# Tuning a minibinder against a DNA repair methyltransferase

The target was methylated-DNA--protein-cysteine methyltransferase from Sutterellaceae.

Target sequence: MTAGVVVTETFASPCGDILLGSNDAGLVIADWTHGHHYGDVMKRLGRYLKNPEFTPGHHPVNERAAEELAEYFDGKRKVFDLPLIYYGTEFQKKVWQVLEAVPYATTTTYRELAMRLRMPQSARAVGAAVGLNPFAVIVPCHRVLGTDGSLTGYDGGFAAKKFLLAHEMPDLFPLETELPL

Starting minibinder: SIEEEFDKILDEIFGDKELGKDEKYFLGIDAVLKELEGVELTEEEWESLDDIIALLAALAKVSEDTDSEEFKKIKEKAKSKYAKLIEKIKGR

Every structure and outcome here came from computer prediction, with nothing measured in the lab.

## Helix 3 beside the target's Q121

The first step, E43L, made the design a poorer predicted binder than its parent, the best design so far. E43, on the binder's helix 3, only grazed Q121 in a target loop, and leucine did the same. The contacts did not explain the loss, though an oily side chain may be a poor trade for a charged one at the edge of an interface.

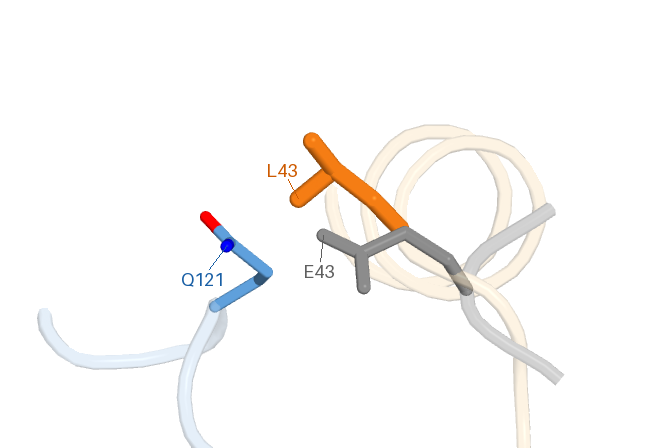
E43L beside the target's Q121, with the old side chain in gray, the new one in orange and target residues in blue. In every panel, a dashed line is a polar contact in that particular model; the text follows the consensus of the predictions, so the two can differ.

## Helix 2 across the target's face

F26L was a probable impairment. F26, on the binder's helix 2, nestled against the target's T89, F91, Q92, A128, A129 and L132, a largely nonpolar patch. With leucine, the model could no longer place the binder reliably. Leucine is hydrophobic too, but it presumably could not cover the patch as a flat ring did.

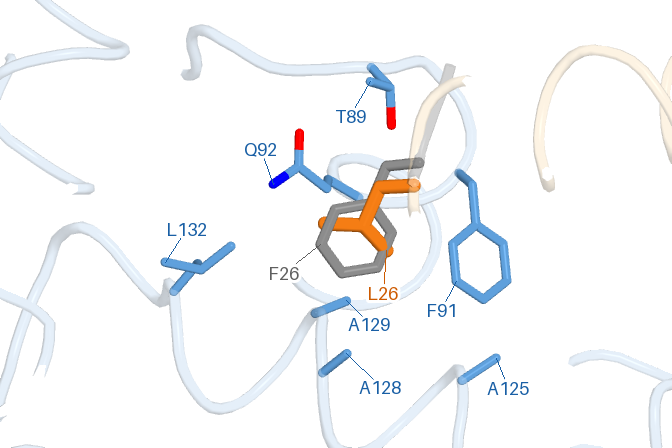
F26L among the target's T89, F91, Q92, A128, A129 and L132.

Next came D22N, and the predicted verdict was a gain. The binder's D22 rested against the target's L132. Asparagine kept that contact and added a hydrogen bond to the target's D40. Two aspartates repel, whereas a neutral amide can donate a hydrogen bond to a carboxylate, which likely explained the benefit. The design with N22 became the parent.

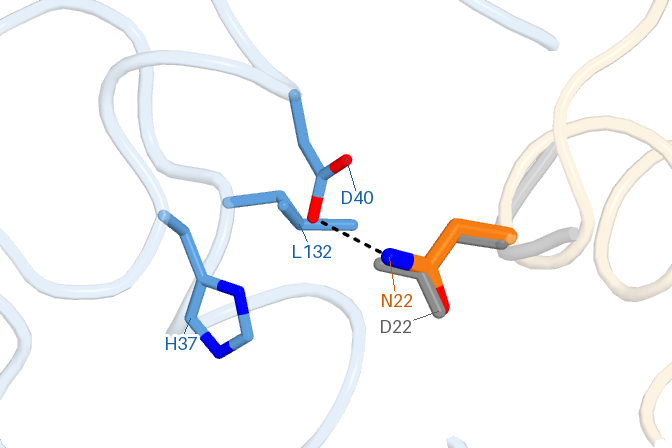
D22N with the target's H37, D40 and L132.

After F26W, predicted binding fell sharply. The snug packing of the binder's F26 between the target's F91 and L132 gave way to a complex with no dependable arrangement. Tryptophan kept the aromatic character, but its double ring may have been too large for the space.

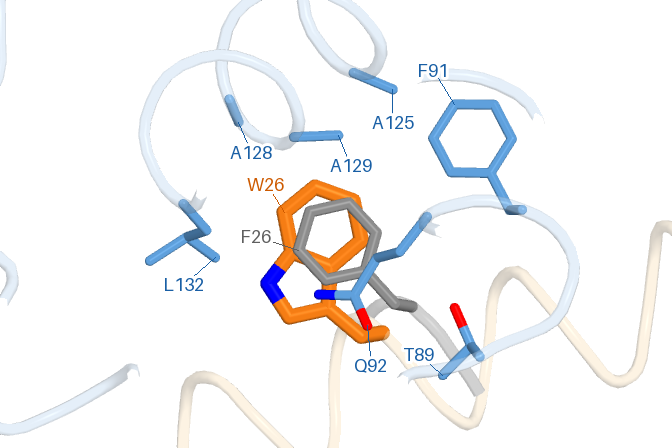
F26W among the target's T89, F91, Q92, A128, A129 and L132.

For the Y25W variant, the expected strength of binding shrank a great deal. The binder's Y25 lay against A125 on a target helix, and tryptophan reached both A125 and A128. Farther along helix 2, however, the binder's D30 lost its packing against the target's T89. The larger ring may have nudged the helix, so touching more of the target locally was no guarantee of a better fit.

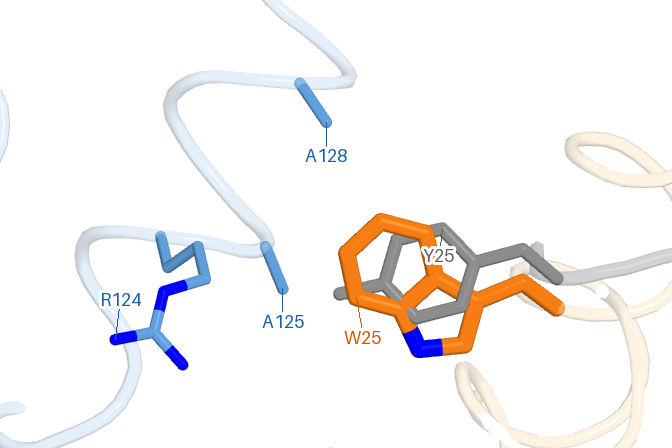
Y25W with the target's R124, A125 and A128.

Relative to the parent, E23V gave a far poorer binder in the prediction. The binder's E23 leaned on the target's R47 and formed a salt bridge with it. Valine has no charge to offer an arginine, and the variant found no convincing docking position. That suggested the charge pair helped anchor this end of helix 2.

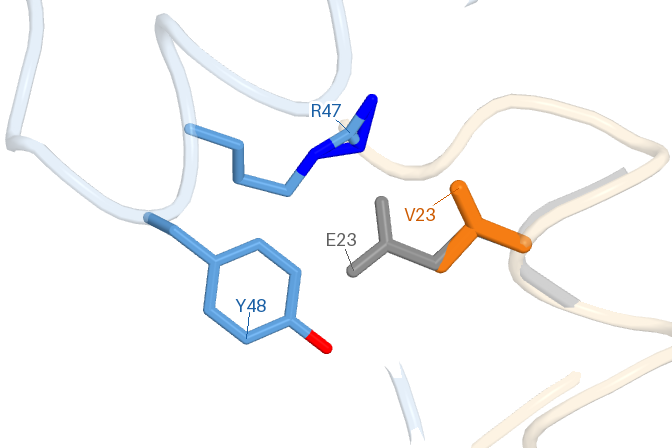
E23V, laid onto the earlier design's pose, with the target's R47 and Y48.

F26M was a likely setback. Methionine held on to the target's F91, Q92, A128 and A129 but let go of T89 and L132. Elsewhere, the binder's N22 gained a hydrogen bond to the target's H37 and its Y25 reached A128, while its D30 stopped packing against E90. A flexible chain seemed able to occupy the middle of the patch without spanning it.

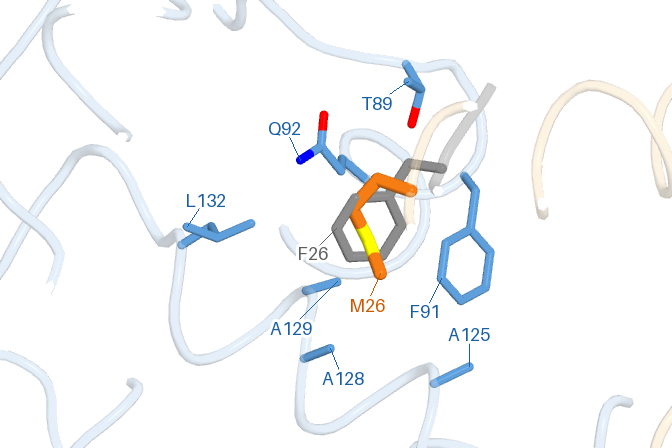
F26M among the target's T89, F91, Q92, A128, A129 and L132.

The computed verdict on I29F was a heavy loss. I29, about a turn along the binder's helix from F26, pressed against the target's F91. With phenylalanine there, the binder's placement became uncertain. Aromatic rings can pair well, but this spot probably lacked room for another.

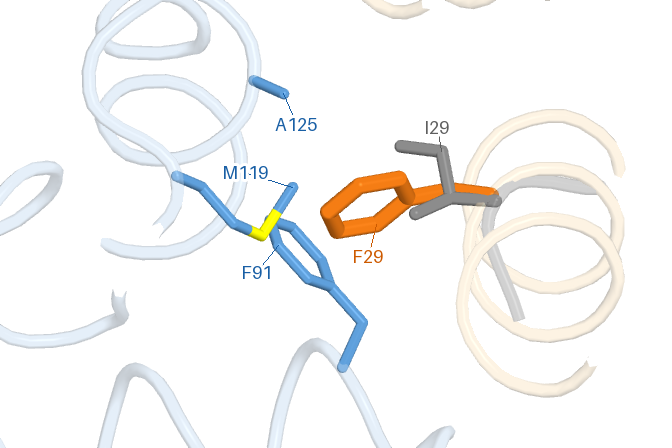
I29F, laid onto the earlier design's pose, with the target's F91, M119 and A125.

With E23D, modelled binding improved greatly. Like the glutamate before it, the binder's new aspartate packed against the target's R47 and formed a salt bridge, so the contacts alone did not explain the gain. Aspartate is one methylene shorter and may have held the same charge at a better distance, with less flexibility to give up. D23 joined N22 in the new parent.

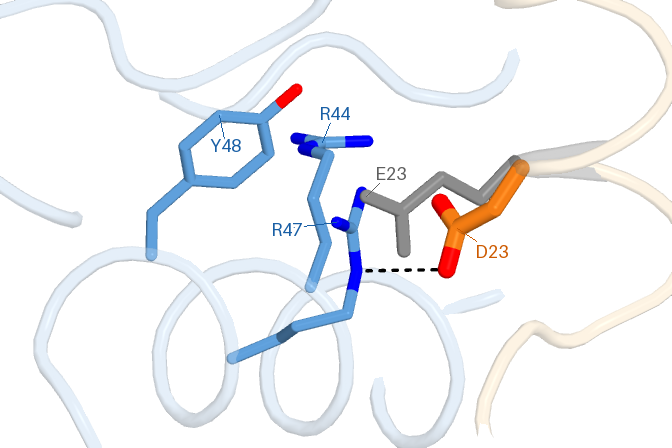
E23D with the target's R44, R47 and Y48.

When F26M was tried on this parent, the predicted strength of binding dropped. Methionine again kept the target's F91, Q92, A128 and A129 while losing T89 and L132. The binder's Y25 picked up A128, which apparently did not make up for the missing ring.

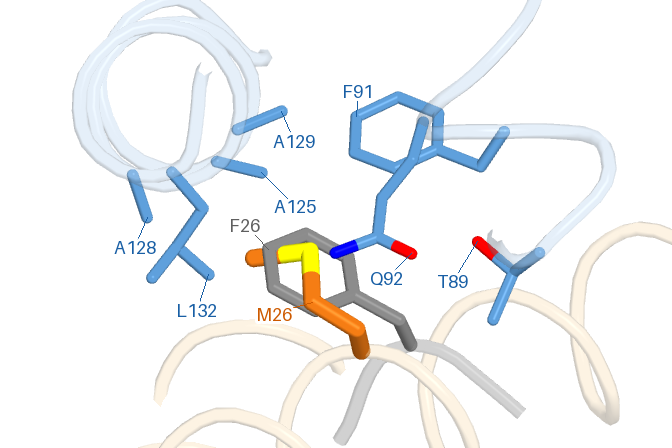
F26M among the target's T89, F91, Q92, A128, A129 and L132.

I29G left the design a much weaker predicted binder. Glycine removed the side chain that had met the target's F91, and no trustworthy complex emerged. It also tends to destabilize helices. Taken with I29F, this suggested that the binder's position 29 needed hydrophobic bulk of about isoleucine's size.

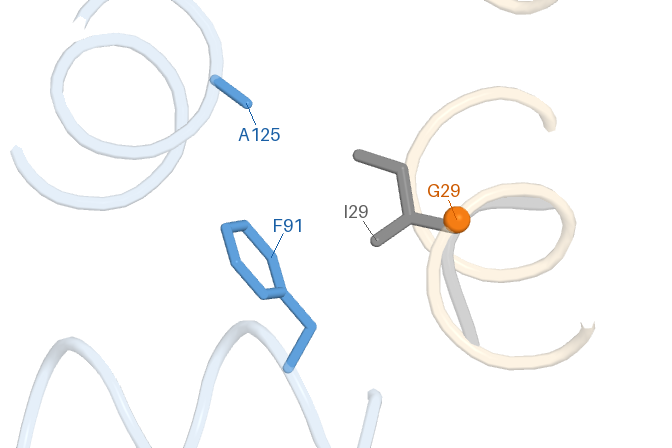
I29G, laid onto the earlier design's pose, with the target's F91 and A125.

## Helix 3 and the target's loop

E47T was a probable improvement. The binder's E47 had only brushed the target's Q121, whereas threonine formed a hydrogen bond with it. A short side chain with a hydroxyl may have been better placed to meet the glutamine than a long, mobile glutamate. T47 was carried forward alongside N22 and D23.

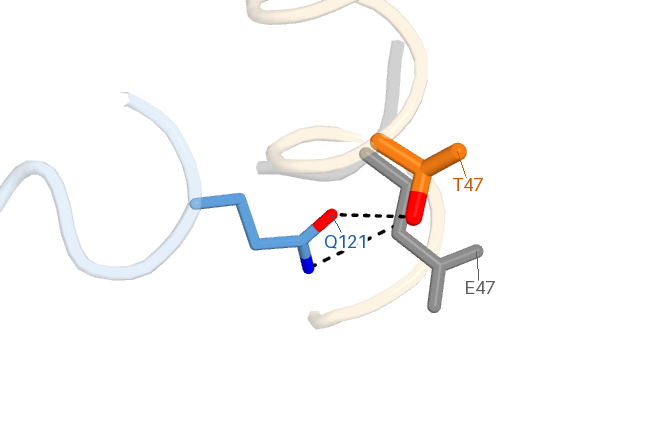
E47T beside the target's Q121.

## The aromatic and acidic side chains of helix 2

For F26D, the model's verdict was a large loss. The binder's F26 had covered the target's patch from T89 to L132, and with aspartate the binder had no clear resting place. A small, charged group would leave that surface unfilled and be costly to bury.

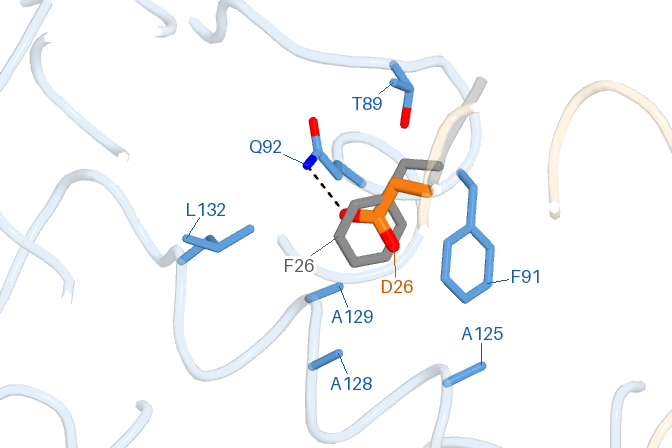
F26D among the target's T89, F91, Q92, A128, A129 and L132.

After F26M on the parent carrying T47, predicted binding was greatly reduced. As before, methionine touched the target's F91, Q92, A128 and A129 but missed T89 and L132. The binder's Y25 also shifted from the target's A125 to A128, and its D30 lost its packing against E90. The repeated pattern pointed to phenylalanine's shape as important for seating the helix.

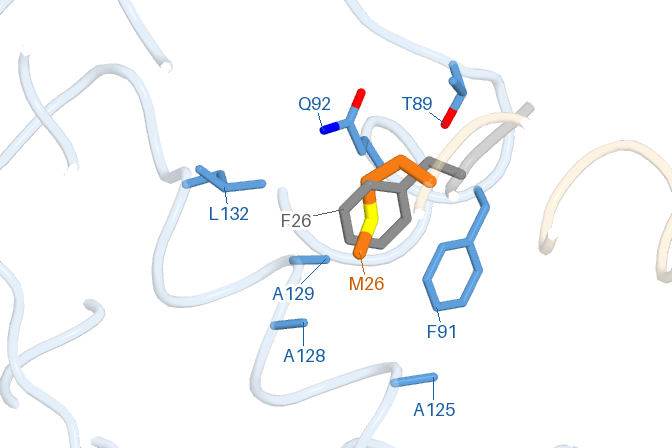
F26M among the target's T89, F91, Q92, A128, A129 and L132.

For the Y25F variant, computed binding strength fell steeply. Phenylalanine lay against the target's A125 just as the binder's tyrosine had, so the contacts gave no explanation. Both replacements tried here lacked tyrosine's hydroxyl, hinting that it mattered, although no hydrogen bond from it to the target was seen.

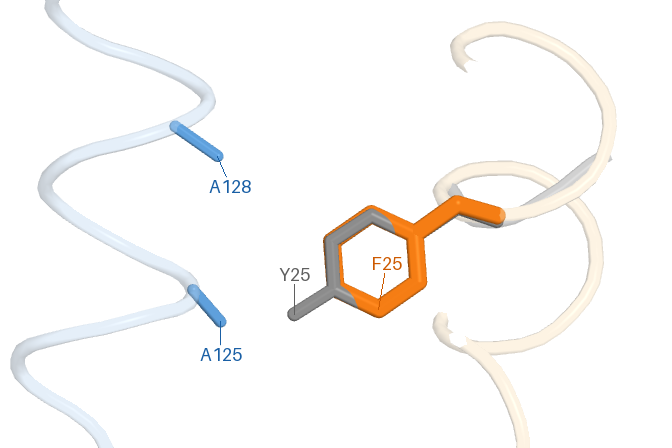
Y25F with the target's A125 and A128.

Compared with the parent, D23Y produced a far worse predicted binder. It removed the acid that paired with the target's R47, and the model could not settle on a binding position. Bulky tyrosine fared badly just as small valine had, which pointed to the missing negative charge as the shared cause.

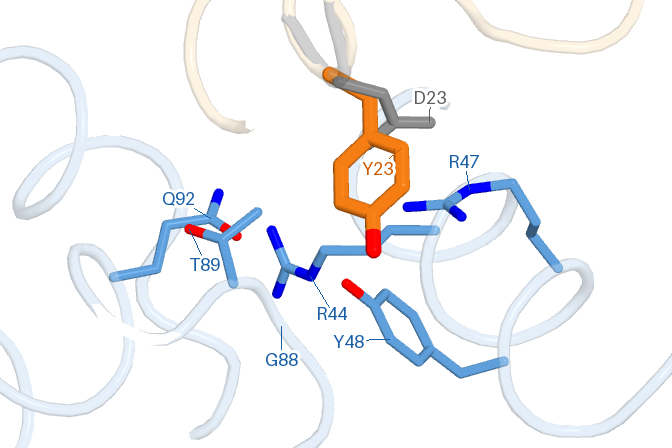
D23Y, laid onto the earlier design's pose, with the target's R44, R47, Y48, G88, T89 and Q92.

## The whole interface

The best design carried D22N, E23D and E47T. It was predicted to bind far better than the starting minibinder, and its interface was modelled with confidence.

Final sequence: SIEEEFDKILDEIFGDKELGKNDKYFLGIDAVLKELEGVELTEEEWTSLDDIIALLAALAKVSEDTDSEEFKKIKEKAKSKYAKLIEKIKGR

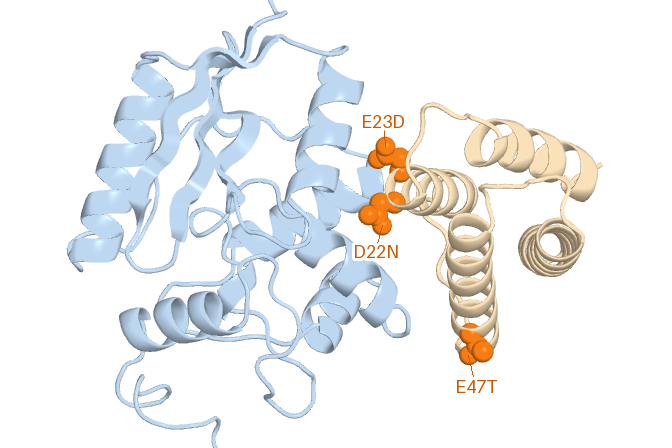
The final complex, with the target in pale blue, the binder in pale orange and the side chains that differ from the start as orange spheres.

## What this target wants

The predictions favored a closely fitted hydrophobic center on the binder's helix 2. That meant phenylalanine at 26, spanning the target's patch around F91, A128, A129 and L132, with isoleucine at 29 against F91 and tyrosine at 25 against A125.

Around that center, they favored short polar side chains matched to their partners: aspartate at binder position 23 for the target's R47, asparagine at 22 for its D40, and threonine at 47 for its Q121. The binder's D30 also hydrogen bonded to the backbone of the target's E90 and F91, while its L33 and W46 packed around the target's M119. Those positions were never swapped, so their preferences remained untested.

The changes to avoid, by these predictions, were removing the binder's negative charge at 23, trading F26 for something smaller, larger, more flexible or charged, putting phenylalanine or glycine at 29, replacing Y25 with another aromatic, and placing leucine at 43.